Designing a nanobody against a helix-turn-helix protein from Oscillospiraceae

The target, a helix-turn-helix protein from Oscillospiraceae or possibly one domain of it: MRAYLVELRKKHDLSQQDVADYVGISRQYYNAIENGIRQKKMDVTLITKFADLFKTSLQRICDAESEWQDENQ

The starting binder, a nanobody of 115 residues: QVQLQESGGGLVQPGGSLRLSCAASGSSIRISMMGWYRQPPGKQREWVATIFRNGYTNYADSVKGRFAISRDNAKNTVYLQMNDLKPEDTAVYYCNASRGGVHSWGQGTQVTVSS

The predicted pose of the binder on its target:
């Protein structure tokens, strides 16, 4: 599970559907991303949209994703 | 399917203000995300602002501090307050609404900023 995405989403009181609508994907596909099932190599465009949506730096998203990938190979 | 109706466009002098409105209609439809896009003359449509049902907002850098998006969930209506208007804000402004990944577009309202 990508806990950093869940924490960022909940910090802004957004549903999975809200995030999915913003980035232009289905809610089911976003749920799979959060659970670590999809985007095991995350697209740069998604990283950029998450940083924009959650009003945080690209570096912080990239650092969190790198930590997740180190833990999940 | 959601139907969107924009209003409030017009001609305004530089430094002036306009308020756009967009009413969404459709039986029993809860809209999660609403927003505004614009198409300047001879250019591609570009994102302006987004508002979620809970009131969370995000803005394009070119309009931050000048434009304010708001919504009335009971009326399924989104507003765009545009202040300190500049000639580069001249465009057709389009309302957008999303539910379940399905986007609906309005027909657009013209905003012209000219002395």
């Amino acid at each position: 599970m990508r806990a950093y995405l869940v924490e960022l989403r909940k910090k802004h009181d957004l549903s999975q559907q809200d995030v999915a609508d913003y980035v232009g994907i289905s809610r089911q596909y976003y749920n799979a991303i959060e659970n670590g099932i999809r985007q095991k190599k995350m697209d740069v465009t998604l990283i950029t949209k998450f940083a924009d949506l959650f009003k945080t730096s690209l570096q912080r998203i990239c650092d969190a994703e790198s930590e997740w990938q180190d833990e999940n190979q | 399917q959601v139907q969107l109706q924009e209003s409030g466009g017009g001609l305004v002098q530089p430094g002036g203000s306009l308020r756009l409105s967009c009413a969404a209609s459709g039986s029993s439809i809860r809209i999660s995300m609403m927003g505004w896009y614009r198409q300047p003359p001879g250019k591609q449509r570009e994102w302006v602002a987004t508002i979620f049902r809970n009131g969370y907002t995000n803005y394009a850098d070119s309009v931050k501090g000048r434009f304010a998006i708001s919504r009335d969930n009971a009326k399924n209506t989104v507003y765009l307050q545009m202040n300190d208007l500049k000639p580069e804000d001249t465009a057709v402004y389009y309302c957008n609404a999303s539910r379940g990944g399905v986007h609906s577009w309005g027909q657009g309202t013209q905003v012209t900023v000219s002395s």

The site on the target comprises His12, Gln17, Asp18, Asp21, Tyr22, Asp52, Leu53 and Phe54 in helices, and Asp13, Leu14 and Lys55 in loops. Residues are numbered sequentially along each chain, not by an antibody scheme. Every structure and binding outcome here is a computer prediction, not a laboratory measurement. Each mutant is made from the best binder so far, the working design, and compared with it.

Is a mutant with phenylalanine 52 to leucine, glycine 100 to glutamate and histidine 103 to tyrosine worth pursuing? No, it is predicted to bind far worse, and it finds no reliable position on the target. The binder's Phe52, in CDR2, lies against target Leu14, Asp18, Tyr22 and Leu53, while the two CDR3 positions only graze the site. Leucine may cover that patch poorly, and glutamate may be repelled by target Asp21, but we cannot separate the causes.

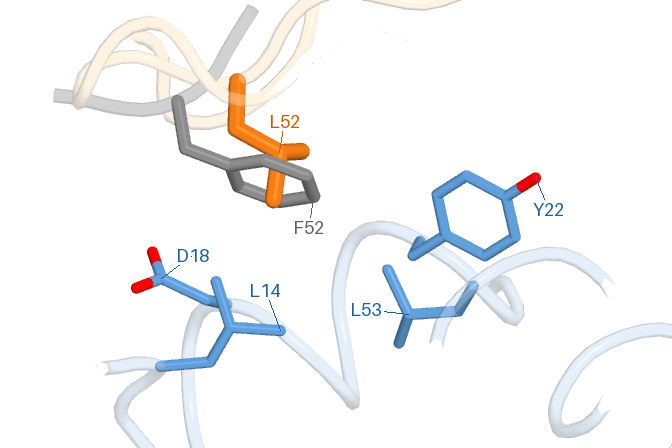
Phenylalanine 52 to leucine beside target Leu14, Asp18, Tyr22 and Leu53, with the old side chain gray, the new one orange and target residues blue. Each close-up shows one of several predicted models, with close polar atoms joined by dashes; some don't hold up in repeat predictions, and the text doesn't count them.

If we built a mutant with threonine 57 to valine, asparagine 58 to aspartate, arginine 99 to isoleucine and histidine 103 to tyrosine, would it beat the working design? Probably not; it is predicted to fall far short, with no dependable binding arrangement. The binder's Asn58, in CDR2, hydrogen bonds to target Tyr22 and the backbone of Asp52. Aspartate cannot donate such bonds and brings negative charge toward an acidic residue, a plausible cause among the four substitutions.

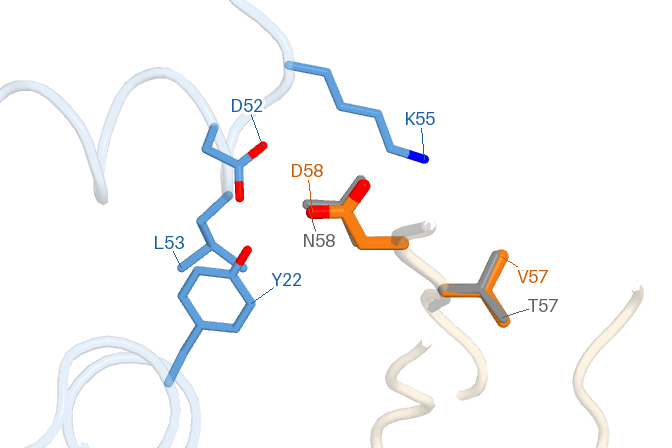
Asparagine 58 to aspartate and threonine 57 to valine, overlaid on the earlier design's pose, near target Tyr22, Asp52, Leu53 and Lys55.

Is asparagine 58 to valine, alone, predicted to be an improvement? Yes, it is. The binder gives up both of the asparagine's hydrogen bonds, and Val58 rests against target Tyr22 and Leu53. Hydrogen bonds at a surface compete with water, so covering these nonpolar groups with a compact hydrophobic side chain may be the better bargain. This mutant becomes the working design.

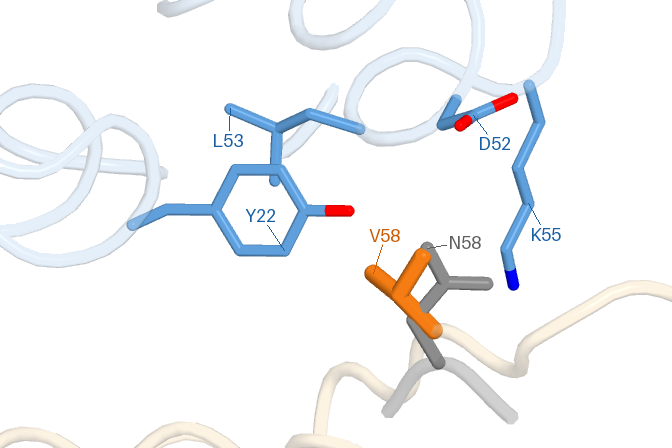
Asparagine 58 to valine with target Tyr22, Asp52, Leu53 and Lys55.

Is it worth making methionine 33 to leucine, threonine 57 to isoleucine and serine 98 to alanine together? Yes, the predicted binding is better. In the binder's CDR1, Leu33 touches target Asp21 and Tyr22 as methionine did, and Ile57 retains a backbone hydrogen bond to target Lys55. Ala98 in CDR3 still touches Asp21 but loses serine's hydrogen bond, while the binder's His103 gains one to that residue's backbone. No single substitution can claim the gain, and all three are kept.

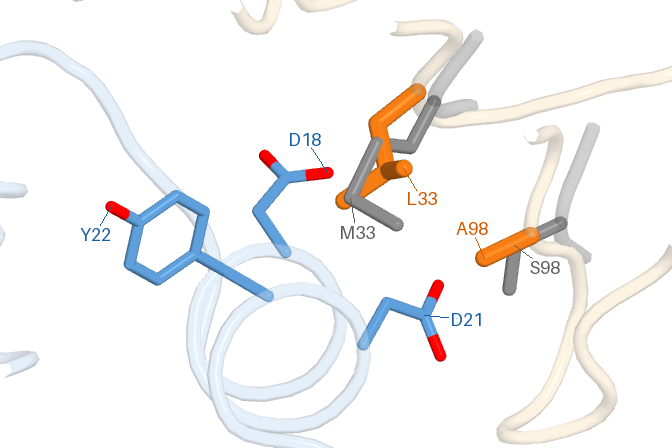
Methionine 33 to leucine and serine 98 to alanine beside target Asp18, Asp21 and Tyr22.

Would phenylalanine 52 to methionine beat the working design? Probably not; its predicted binding is worse. The binder's Met52 still meets target Asp18 and Tyr22 but loses Leu14 and Leu53. A thin, flexible chain apparently cannot span the patch as a broad ring does, even though both are hydrophobic.

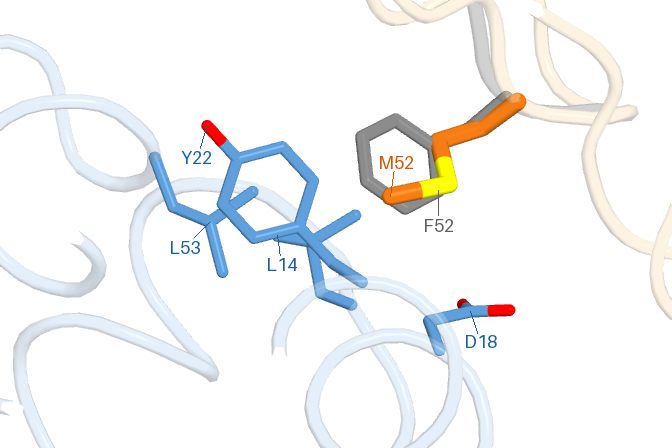
Phenylalanine 52 to methionine among target Leu14, Asp18, Tyr22 and Leu53.

Do phenylalanine 52 to isoleucine, arginine 99 to tryptophan and glycine 101 to arginine improve matters? No, the prediction is a large step backward, with no trustworthy complex. Isoleucine is shorter than the ring it replaces. The binder's Gly101 also hydrogen bonds through its backbone to target Asp21, and two bulky newcomers could distort that CDR3 loop. Any of these may contribute.

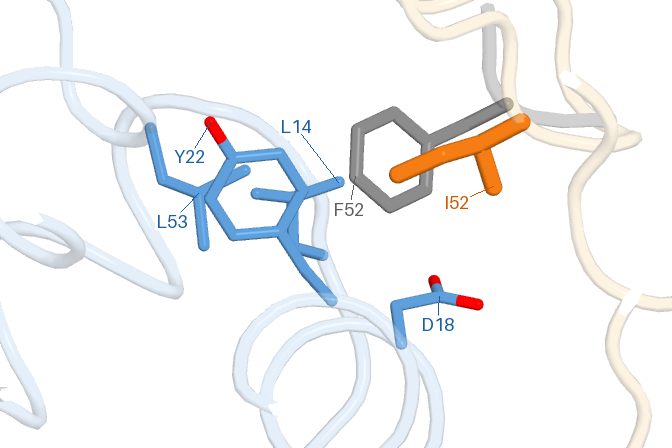
Phenylalanine 52 to isoleucine with target Leu14, Asp18, Tyr22 and Leu53.

Is tyrosine 56 to threonine with glycine 101 to asparagine worth pursuing? No, it is expected to bind far worse, and its placement is uncertain. The binder's Tyr56, in CDR2, lies against target His12, Leu14, Leu53 and Lys55, and hydrogen bonds to His12 and the Leu53 backbone. Threonine keeps a hydroxyl but probably lacks the reach, although the loss of Gly101 may also matter.

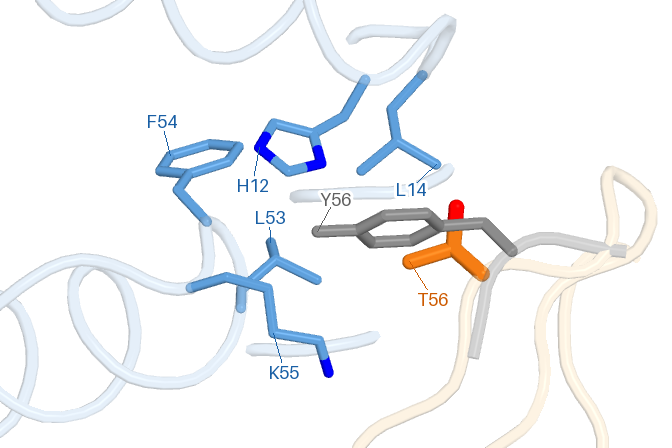
Tyrosine 56 to threonine beside target His12, Leu14, Leu53, Phe54 and Lys55.

Suppose we make leucine 33 to lysine, isoleucine 57 to methionine and valine 58 to threonine. Would that win? Probably not; it is predicted to fall far behind, with no convincing fit. Lysine might seem a partner for target Asp21, but the binder's Leu33 also covers Tyr22, as does Val58. Putting a charge and a hydroxyl against that ring may be costly, though neither is tested alone.

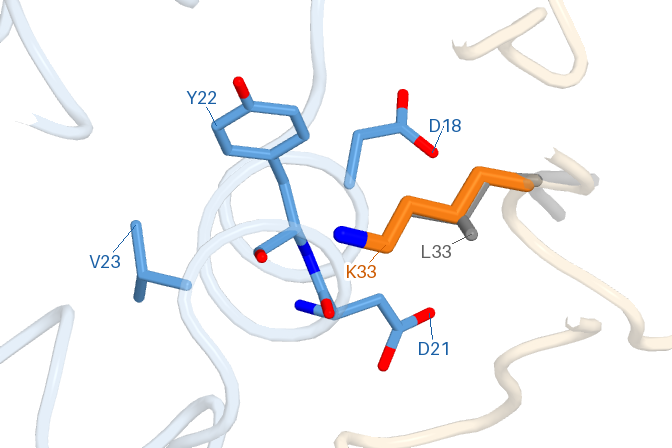
Leucine 33 to lysine, overlaid on the earlier design's pose, near target Asp18, Asp21, Tyr22 and Val23.

Is phenylalanine 52 to histidine with arginine 99 to lysine a predicted improvement? No, it is a major setback, and the binder has no well-defined place on the target. Lysine conserves the charge at a position that scarcely meets target Asp21, so suspicion falls on histidine. Its smaller, polar ring probably suits target Leu14 and Leu53 poorly.

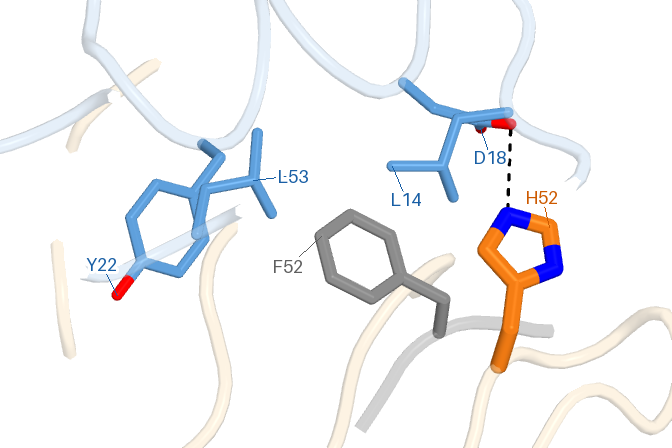
Phenylalanine 52 to histidine among target Leu14, Asp18, Tyr22 and Leu53.

Are arginine 30 to glycine and serine 32 to threonine, both in CDR1, worth pursuing? Yes, the pair is predicted to bind better. The binder's Thr32 preserves serine's hydrogen bond to target Asp21 and, one methyl group larger, also touches Gln17. Position 30 has no lasting contact before or after, but glycine could alter the loop, so the credit stays with the pair. Both enter the working design.

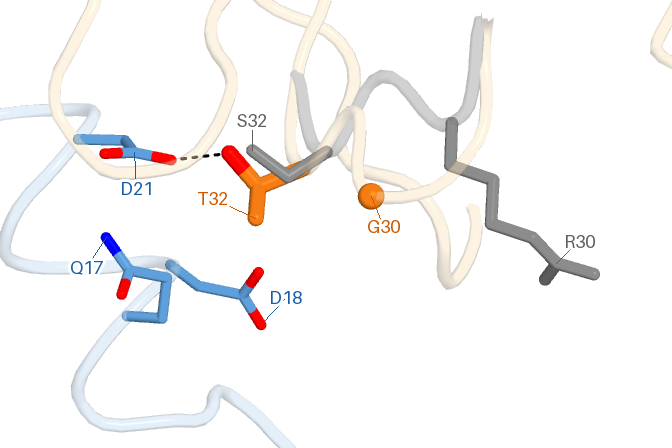
Serine 32 to threonine and arginine 30 to glycine with target Gln17, Asp18 and Asp21.

Would isoleucine 29 to valine with glycine 100 to asparagine come out ahead? Probably not; the two designs are predicted to be about even. The binder's position 29 makes no persistent contact, and Asn100 only brushes target Gln17 and Asp21, as glycine did. Neither substitution is kept.

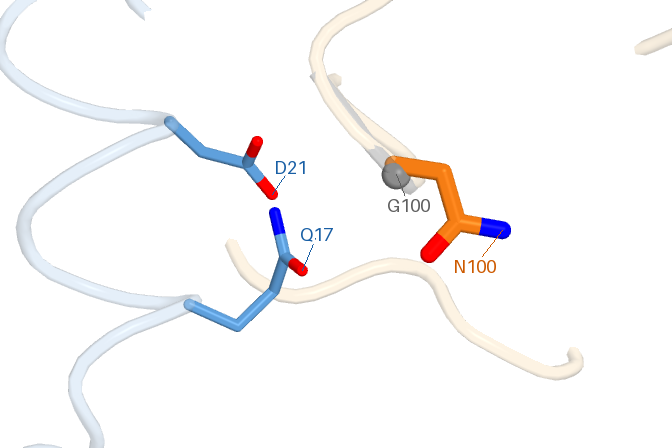
Glycine 100 to asparagine near target Gln17 and Asp21.

Do asparagine 54 to methionine, alanine 98 to serine and glycine 100 to leucine make an improvement? No, predicted binding drops sharply. The binder's Asn54, in CDR2, hydrogen bonds to the backbone of target His12 and Asp13, whereas methionine merely touches Leu14. Ser98 does not recover its old hydrogen bond, Leu100 stays peripheral, and Val58 loses contact with target Tyr22 and Lys55. Losing the asparagine's anchor may shift CDR2, though the other substitutions could share the blame.

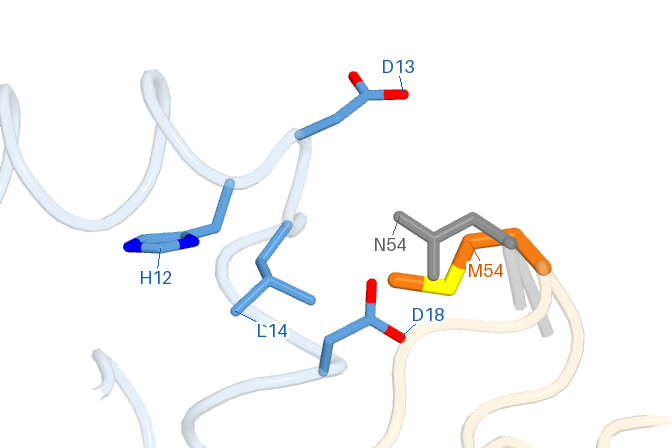
Asparagine 54 to methionine beside target His12, Asp13, Leu14 and Asp18.

Is arginine 53 to glycine worth pursuing? Not for binding, which is predicted to be essentially unchanged. The binder's Arg53, in CDR2, forms a salt bridge with target Asp18, and glycine makes no regular contact. The bridge seems to add little, perhaps because water serves those charges nearly as well. The working design stays as it is.

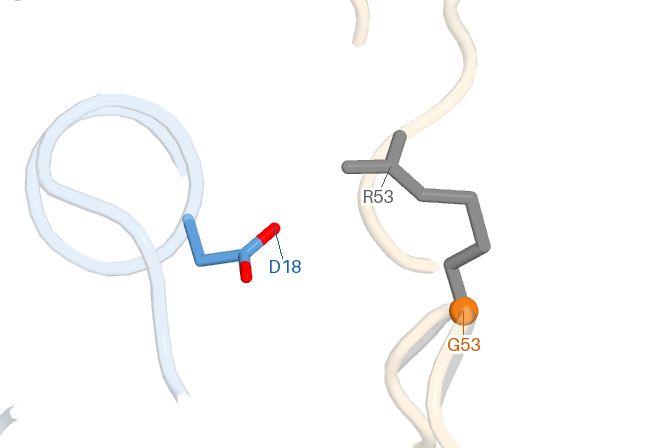
Arginine 53 to glycine with target Asp18.

Would threonine 32 to leucine, phenylalanine 52 to aspartate and tyrosine 56 to serine beat the working design? Probably not; the mutant is predicted to do far worse, with no credible docking arrangement. The binder loses the hydroxyl that bonds to target Asp21 and both rings that cover Leu14 and Leu53, and it gains a negative charge near target Asp18. Each could be harmful.

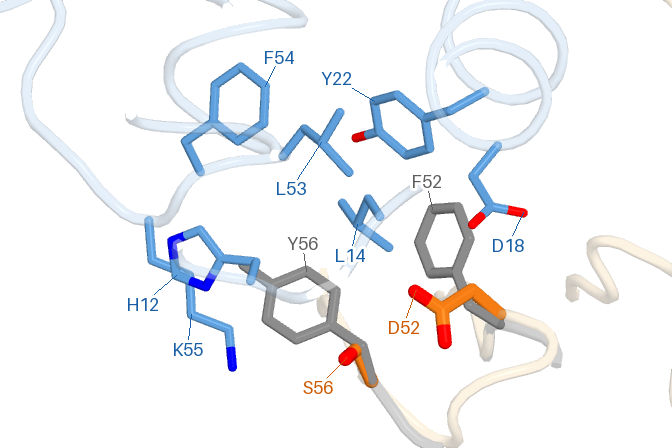
Tyrosine 56 to serine and phenylalanine 52 to aspartate, overlaid on the earlier design's pose, with target His12, Leu14, Asp18, Tyr22, Leu53, Phe54 and Lys55.

What about isoleucine 29 to valine, arginine 53 to glycine, arginine 99 to glutamine and glycine 100 to asparagine together? This is a predicted improvement, and the contacts do not explain it. None of the four new residues holds a steady contact, the salt bridge to target Asp18 goes, and the binder's Gly101 loses its backbone bond to target Asp21. Three of these substitutions made little difference earlier, so the gain may come from Gln99 or from the combination. All four are carried forward.

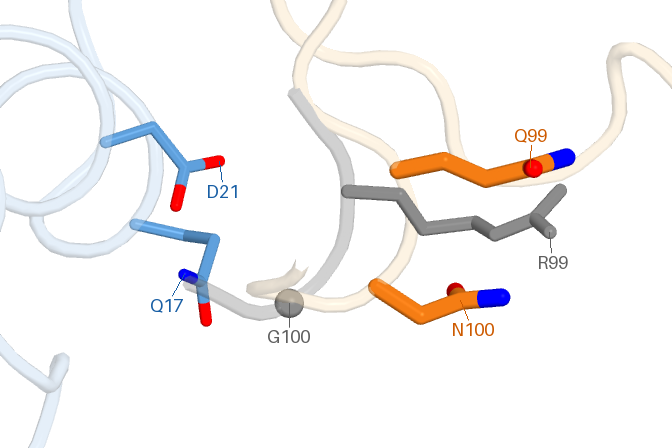
Glycine 100 to asparagine and arginine 99 to glutamine near target Gln17 and Asp21.

Is valine 58 to phenylalanine worth pursuing? No, it is predicted to bind far worse, and no reliable complex emerges. The binder's Val58 sits against target Tyr22, Leu53 and Lys55. Since this is the only substitution, we can infer that the space suits a small hydrophobic group and probably cannot hold a ring.

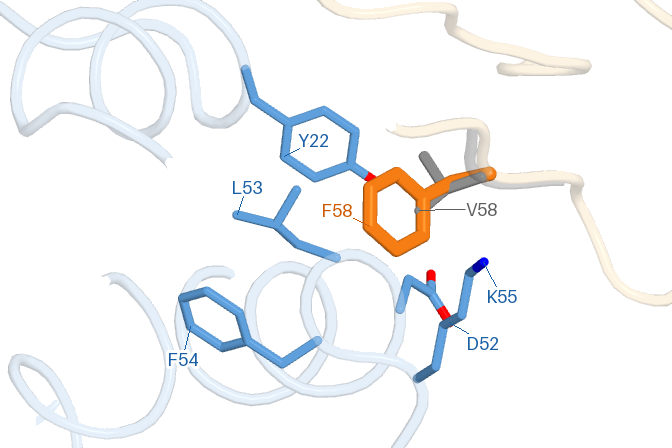
Valine 58 to phenylalanine, overlaid on the earlier design's pose, among target Tyr22, Asp52, Leu53, Phe54 and Lys55.

Would isoleucine 57 to threonine beat the working design? Probably not; the prediction has them roughly level. Either residue bonds to target Lys55 through its backbone, which may be why the swap matters little. Elsewhere, the binder's Thr32 regains a contact with target Gln17, its Val58 loses one with Lys55, and its Asp61 nears the like-charged target Asp52. Isoleucine stays.

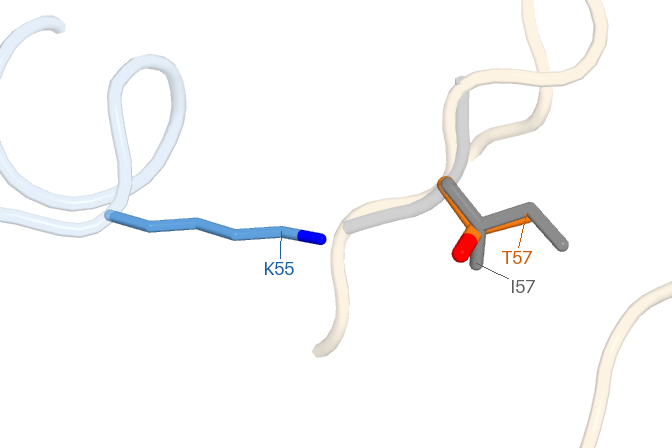
Isoleucine 57 to threonine with target Lys55.

The best design overall carries Val29, Gly30, Thr32, Leu33, Gly53, Ile57, Val58, Ala98, Gln99 and Asn100. It is predicted to bind far better than the starting nanobody, with a confidently modelled interface.

Its sequence: QVQLQESGGGLVQPGGSLRLSCAASGSSVGITLMGWYRQPPGKQREWVATIFGNGYIVYADSVKGRFAISRDNAKNTVYLQMNDLKPEDTAVYYCNAAQNGVHSWGQGTQVTVSS

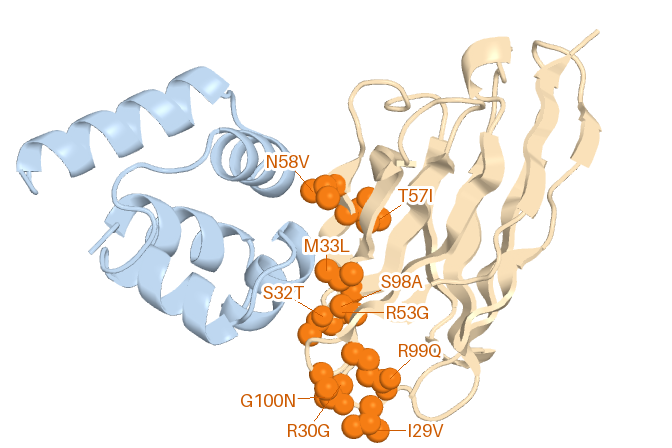
The whole final complex, with the target pale blue, the binder pale orange and side chains that differ from the start as orange spheres.

So what does this target want from a binder? The predictions favor a CDR2 that covers target Leu14, Tyr22 and Leu53, using phenylalanine at 52, tyrosine at 56 and a compact hydrophobic valine at 58. The binder's Leu33, Thr50 and framework Trp47 also lie against Tyr22. Around this patch, the favored design bonds through Asn54 to the backbone of target His12 and Asp13, and through its own backbone at 57 to target Lys55. It meets target Asp21 with a small hydroxyl side chain at 32, alanine at 98 and a hydrogen bond from His103, while the salt bridge to target Asp18 appears dispensable.

The predictions argue most directly against methionine at 52 and a large ring at 58. With less certainty, because these substitutions come in groups, they also discourage other replacements for Phe52, small residues at 56, methionine at 54, lysine at 33, aspartate or threonine at 58, and replacing Gly101.